The target is the bacterial thiamin/hydroxymethyl pyrimidine-binding YkoF putative domain-containing protein.

Target sequence, which may be a single domain: MITTIDISMYPFNKEFKAPILGFIENIQKHKNIKVVPSSTSTIVQGQFVDVMQSIQETISQCHDEFEMAAYVLKIIPGYEALE

Starting minibinder, 67 residues: SLSDEEYLEIIEELAEELKEALMKVKGFTEEEAEELVKWIVENLKVNVSLEQAVNDLEDIIAALESQ

None of these binders was made or assayed, so all structures and binding effects are predictions.

The first design changes alanine 63 to valine in the binder's third helix, where the alanine rests against target Phe12. Predicted affinity falls, and the binder can no longer be placed reliably on the target. Valine branches close to the backbone and suits a helix less well than alanine, so crowding or a less stable helix may be responsible. The starting sequence remains the current lead.

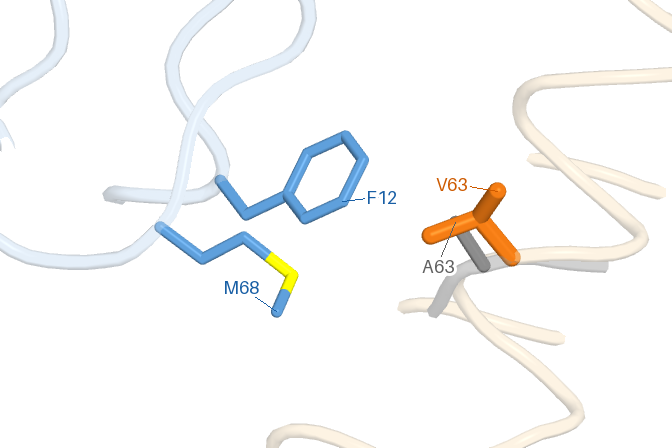
Alanine 63 to valine beside target Phe12 and Met68, with the old side chain in gray, the new one in orange and target residues in blue. Here and below, any dashes link polar atoms that lie close in one sampled model; some don't hold up in repeat predictions, and the text doesn't count them.

Next come tryptophan 39 to serine, asparagine 43 to glutamine and alanine 63 to leucine. In the second helix, Trp39 lies against target Tyr10, Pro11, Phe16 and Ile20, and Asn43 against target Thr40; Ala63 meets target Phe12. The calculation strongly disfavors the combination and yields no dependable binding mode. A small, polar serine could hardly cover the hydrophobic patch under the tryptophan ring, which makes it a likely culprit, though the other substitutions may contribute.

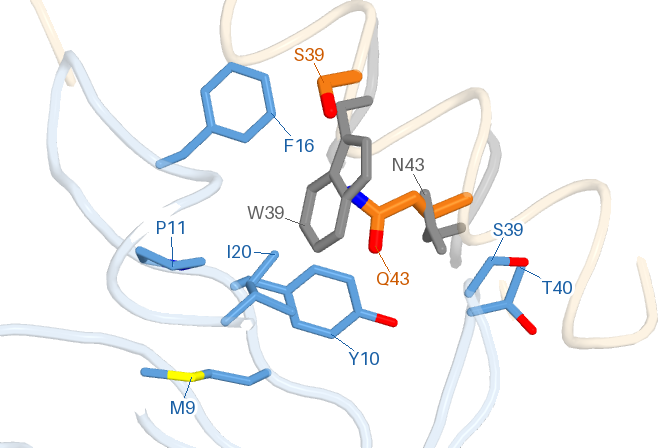
Tryptophan 39 to serine and asparagine 43 to glutamine, with target residues including Tyr10, Pro11, Phe16, Ile20 and Thr40.

Phenylalanine 28 to leucine alters the loop after the binder's first helix, where the ring contacts target Asn13 and Lys14. The substitution is predicted to be tolerated, with no clear gain, and is not kept. Leu28 retains only the Lys14 contact. Binder Leu36 reaches target Phe12 as binder Leu64 leaves it, and binder Asn47 loses its hydrogen bond to target Ser8. An aromatic ring seems unnecessary at position 28.

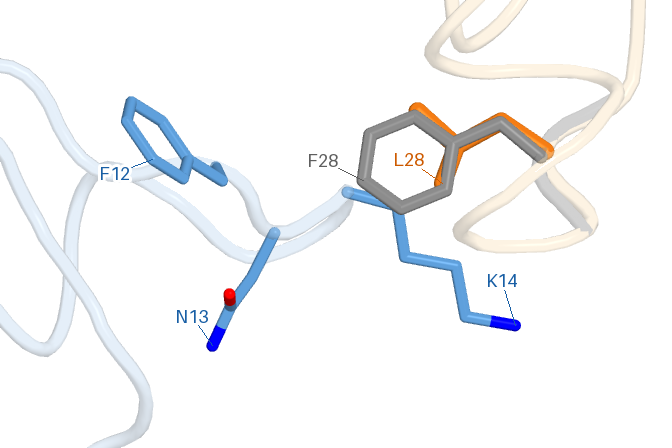
Phenylalanine 28 to leucine near target Phe12, Asn13 and Lys14.

The following design combines lysine 26 to glutamate, leucine 44 to proline and glutamine 67 to lysine. Lys26, in the first helix, forms a salt bridge with target Glu67; Leu44, in the second, touches target Tyr10; and the terminal Gln67 lies against target Met68. Predicted binding is much weaker, and the binder's placement becomes uncertain. Glutamate would face a like charge and proline tends to break helices, so either could be harmful, but their effects are not separated here.

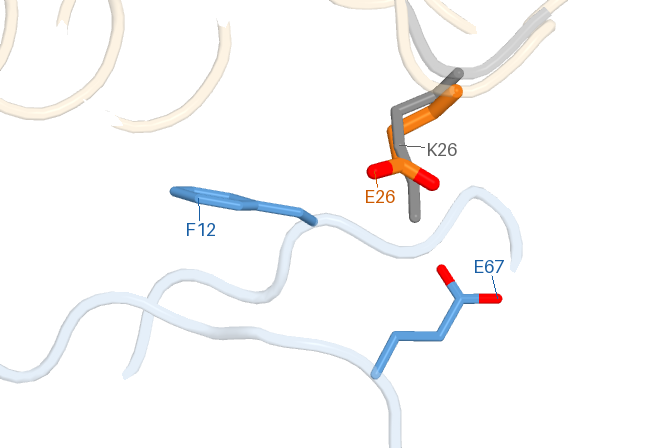
Lysine 26 to glutamate near target Phe12 and Glu67, with the variant overlaid on the current lead's pose.

Asparagine 43 to tyrosine replaces a second-helix side chain that sits against target Thr40. This substitution alone is predicted to be severely damaging. No trustworthy arrangement of the complex emerges, so the cause is unclear; perhaps the rigid ring cannot fit beside the target loop carrying Thr40.

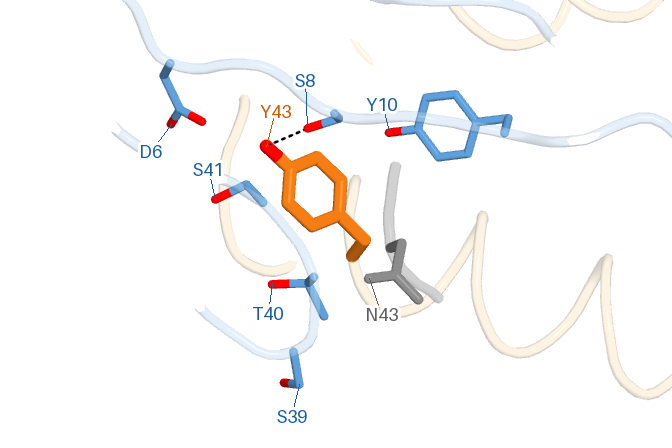
Asparagine 43 to tyrosine with target Asp6, Ser8, Tyr10, Ser39, Thr40 and Ser41.

Valine 37 to alanine in the second helix is joined by leucine 50 to glycine and aspartate 59 to alanine in the third. None of the original residues has a persistent contact with the target. Together the substitutions are expected to hurt, and the current lead stands. The new residues also stay off the target, while binder Leu36 gains contact with target Phe12 and the backbone of binder Asn47 hydrogen-bonds to target Lys74. Those gains do not explain the decline. Smaller hydrophobic side chains and a glycine within a helix may destabilize the binder's own fold.

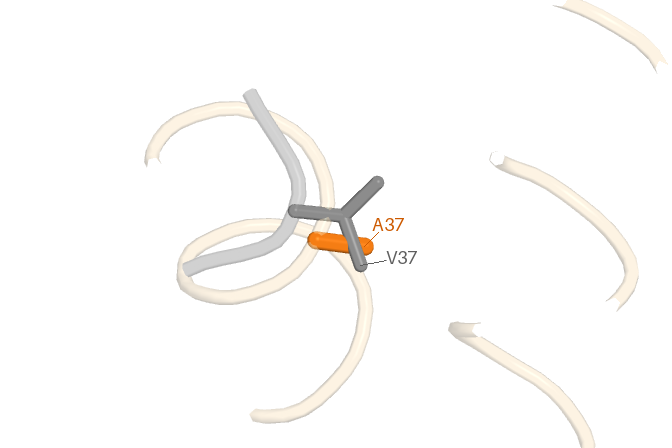
Valine 37 to alanine, with no target residue near enough to be drawn.

Aspartate 56 to serine removes a negative charge from the third helix, at a position that only grazes target Val72. Predicted affinity rises, and this design becomes the current lead. Ser56 makes no lasting target contact. Binder Leu36 picks up target Phe12, and binder Asn47 trades its hydrogen bond to target Ser8 for one from its backbone to target Lys74. The same gains appear in the preceding, disfavored design, so they are not a sufficient explanation. Removing a charge near a hydrophobic surface may be what helps.

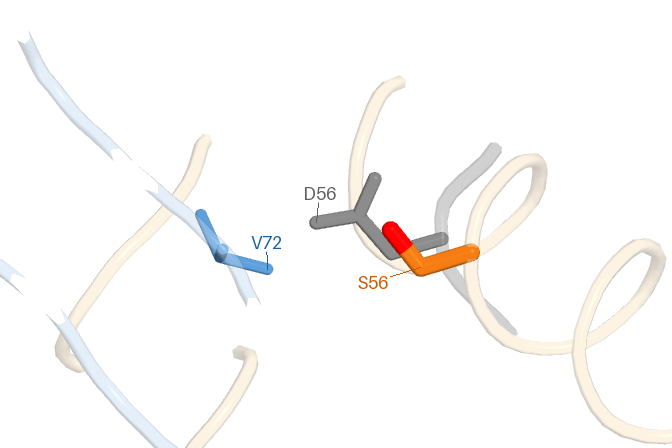
Aspartate 56 to serine beside target Val72.

With Ser56 in place, the next design carries glutamate 35 to leucine and alanine 63 to asparagine. Glu35, in the second helix, leans on target Phe16, and Ala63 on target Phe12. Predicted affinity falls sharply, leaving no well-defined complex. Either substitution could be at fault, although valine, leucine and asparagine at position 63 have all now appeared in disfavored designs, which suggests limited room there.

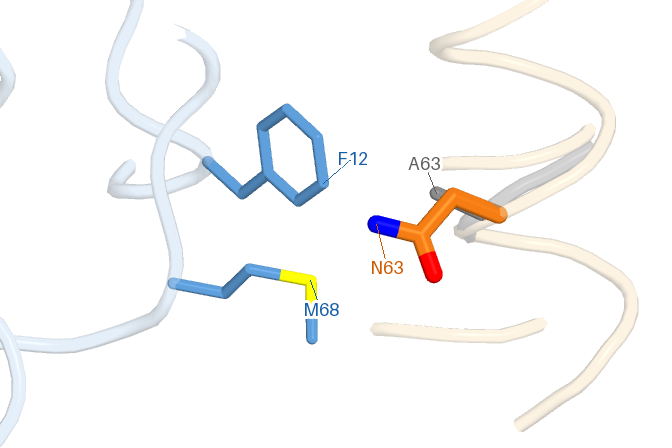
Alanine 63 to asparagine near target Phe12 and Met68, with the variant superimposed on the current lead's pose.

Isoleucine 40 to methionine changes a second-helix residue in contact with target Tyr10. The calculation favors it, and Met40 joins Ser56 in the current lead. Methionine touches the same tyrosine, so the contacts offer no clear reason. Its flexible, unbranched chain may settle more comfortably against the ring in this setting.

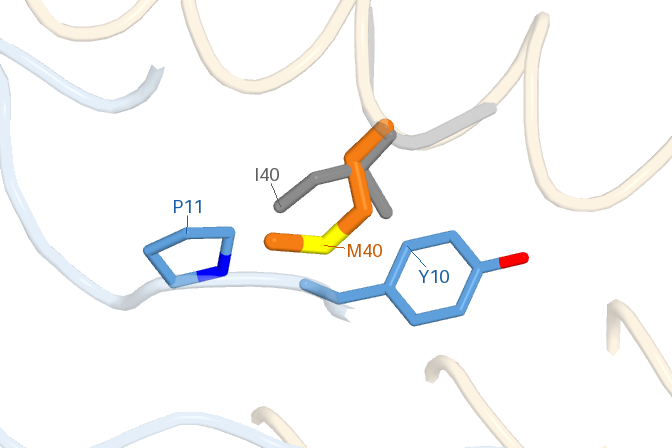
Isoleucine 40 to methionine next to target Tyr10 and Pro11.

Methionine 40 to isoleucine, a reversal, is then combined with glutamate 58 to isoleucine and isoleucine 60 to methionine. Met40 contacts target Tyr10. In the third helix, Glu58 has no stable target partner, while Ile60 sits against target Phe12 and Ala70. Predicted binding is essentially unchanged, so the current lead is retained. Met60 keeps both partners and also reaches target Tyr10, and binder Leu64 takes over from Ala63 against target Phe12. A gain at position 60 might offset the reversal at 40, but this design cannot establish that.

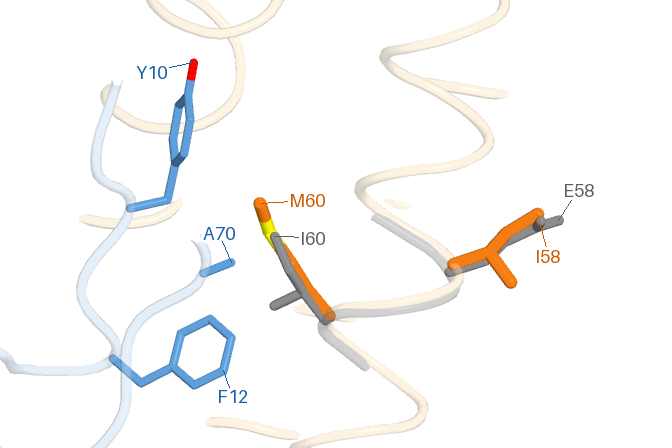
Isoleucine 60 to methionine and glutamate 58 to isoleucine, with target Tyr10, Phe12 and Ala70.

Isoleucine 60 to valine shortens the side chain that spans target Phe12 and Ala70. The result is weaker predicted binding. Val60 still meets Phe12 but no longer reaches Ala70, suggesting that even one carbon less leaves this hydrophobic space underfilled.

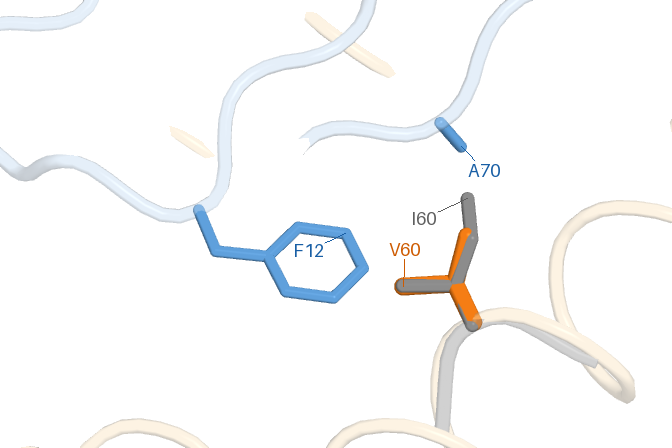
Isoleucine 60 to valine with target Phe12 and Ala70.

Another design pairs phenylalanine 28 to tyrosine with glutamate 32 to aspartate. Phe28 touches target Asn13 and Lys14, and Glu32, in the second helix, lies along that lysine and forms a salt bridge with it. The pair is disfavored by the calculation. Tyr28 stays against target Lys14 and hydrogen-bonds to the target backbone at Phe12 and Lys14, while Asp32 preserves the packing and the salt bridge. Binder Leu36 gains target Asn13, but binder Glu35 loses target Phe16. The new hydrogen bonds may not repay the cost of taking a hydroxyl out of water, or the shorter acid may pull the helix into a poorer position.

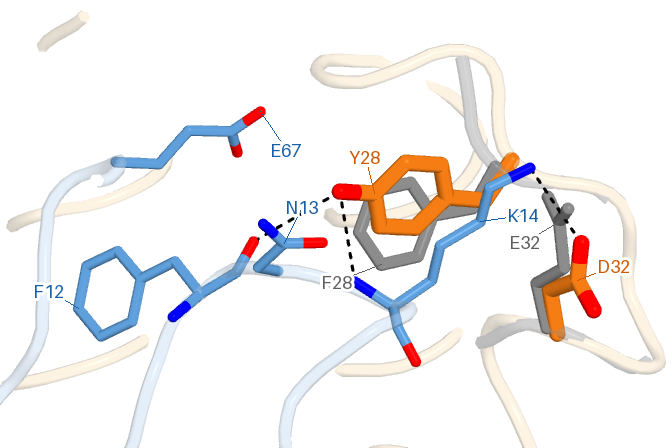
Phenylalanine 28 to tyrosine and glutamate 32 to aspartate, with target Phe12, Asn13, Lys14 and Glu67.

Asparagine 43 to arginine comes together with isoleucine 60 to methionine. In the current lead, Asn43 only brushes target Tyr10, Ser39 and Thr40, and Ile60 contacts target Phe12 and Ala70. Predicted binding is stronger, and both substitutions are carried forward. Arg43 hydrogen-bonds to the target backbone at Met9, Ser39 and Thr40 and lies against target Tyr10 and Thr40. Met60 again adds target Tyr10. Binder Leu64 replaces Ala63 on target Phe12, while binder Trp39 and Gln67 lose target Tyr10 and Met68, respectively. Arginine's long, flexible chain plausibly delivers hydrogen-bond donors where a rigid tyrosine could not, although its share of the gain cannot be separated from that of Met60.

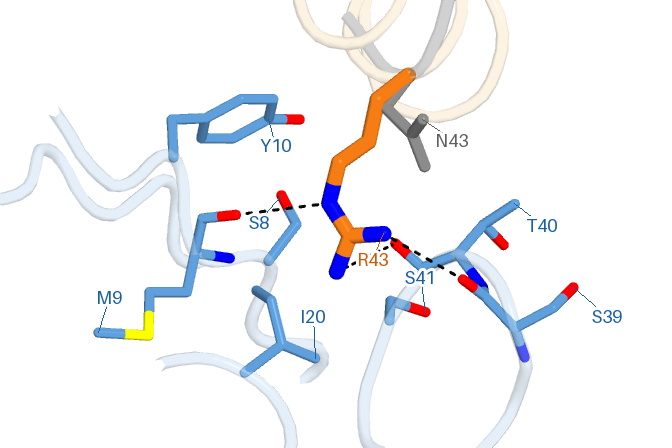
Asparagine 43 to arginine among target residues including Met9, Tyr10, Ser39 and Thr40.

Lysine 26 to histidine replaces the binder's salt-bridge partner for target Glu67. It is predicted to be damaging, and Lys26 stays. His26 makes only glancing contact with target Phe12 and Glu67, though binder Gln67 regains target Met68. Histidine is shorter and mostly uncharged at neutral pH, so the lost salt bridge is the likely cause.

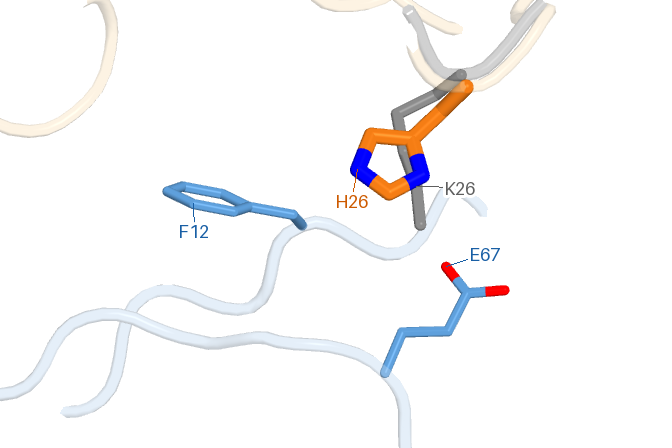
Lysine 26 to histidine beside target Phe12 and Glu67.

Phenylalanine 28 to leucine and methionine 40 to isoleucine are now combined with aspartate 59 to leucine. In the current lead, Phe28 contacts target Asn13 and Lys14, Met40 contacts target Tyr10 and Phe12, and Asp59 has no consistent target partner. The set is predicted to be advantageous and becomes the current lead. Leu28 keeps target Lys14, Ile40 only skims target Tyr10 and Pro11, and Leu59 makes no sustained target contact. Binder Leu22 and Lys26 now both rest on target Phe12. The first helix may sit more snugly, and leucine at 59 may stabilize the third helix better than aspartate. No single substitution can be credited, especially as Leu28 alone was neutral and Met40 was earlier favored over isoleucine.

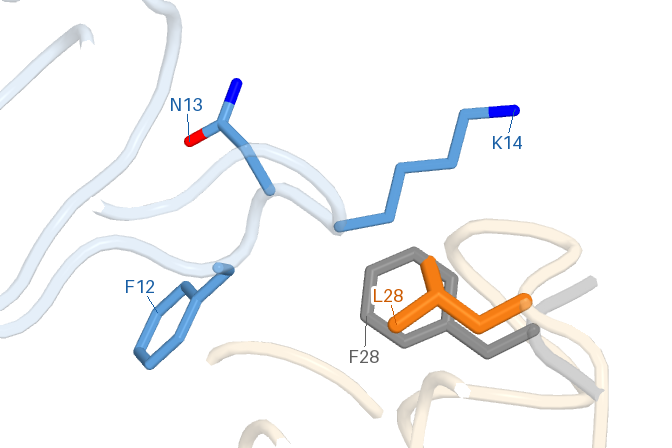
Phenylalanine 28 to leucine with target Phe12, Asn13 and Lys14.

Methionine 60 to alanine trims the side chain lying across target Tyr10, Phe12 and Ala70. Predicted affinity falls, so Met60 is kept. Ala60 touches only Phe12; binder Lys26 also loses target Phe12, while binder Leu36 gains target Asn13. As with valine, the shorter side chain probably leaves hydrophobic surface uncovered.

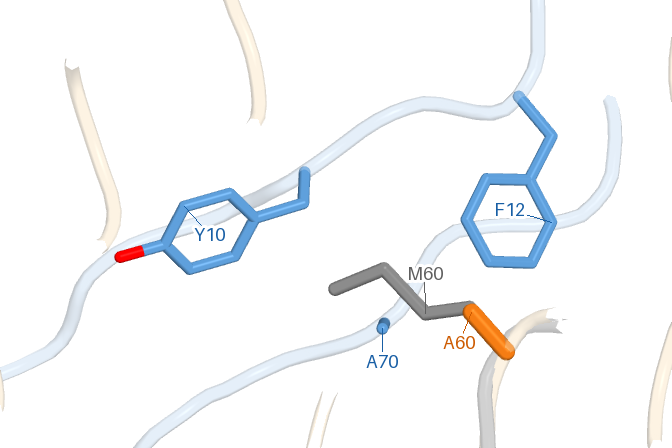
Methionine 60 to alanine with target Tyr10, Phe12 and Ala70.

The best design overall has this sequence: SLSDEEYLEIIEELAEELKEALMKVKGLTEEEAEELVKWIVERLKVNVSLEQAVNSLELMIAALESQ

It differs from the start by phenylalanine 28 to leucine, asparagine 43 to arginine, aspartate 56 to serine, aspartate 59 to leucine and isoleucine 60 to methionine, with position 40 back at isoleucine. Its predicted binding is much stronger than that of the starting design, and its interface is modelled with confidence.

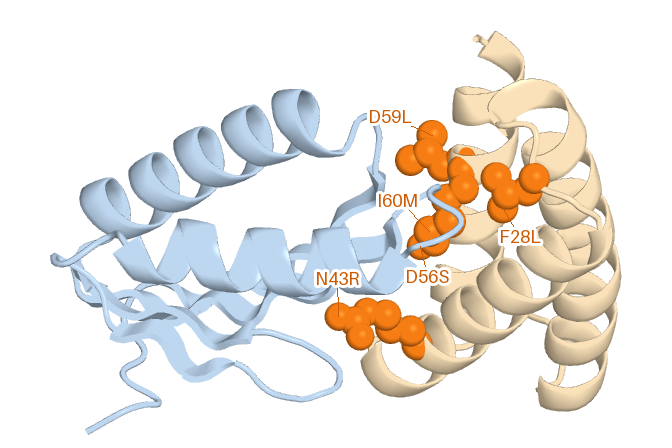
The whole final complex, with the target in pale blue, the binder in pale orange and side chains that differ from the start as orange spheres.

Against this target, the predictions favor broad hydrophobic coverage of Tyr10, Phe12 and Phe16 and their surroundings. In the final model, binder Trp39 covers target Pro11, Phe16 and Ile20, binder Leu22, Leu36 and Leu64 gather around target Phe12, and binder Leu44 meets target Tyr10. Binder position 60 does best with a hydrophobic side chain long enough to reach target Ala70, such as methionine or isoleucine, while position 28 accepts leucine or phenylalanine.

The favored polar features are a lysine at binder position 26 facing target Glu67 and a serine rather than an aspartate at 56. The best design also pairs binder Glu32 with target Lys14, uses binder Asn47 to hydrogen-bond to target Tyr10, Thr40 and Lys74, and reaches the target backbone with Arg43, which was favored alongside Met60.

The calculations argue against shortening binder position 60, removing the positive charge at 26, or placing tyrosine at 43 or valine at 63. With less certainty, because the evidence comes from combined substitutions, they also discourage other larger residues at 63, serine in place of Trp39, Tyr28 together with Asp32, and proline or glycine within the binder's helices.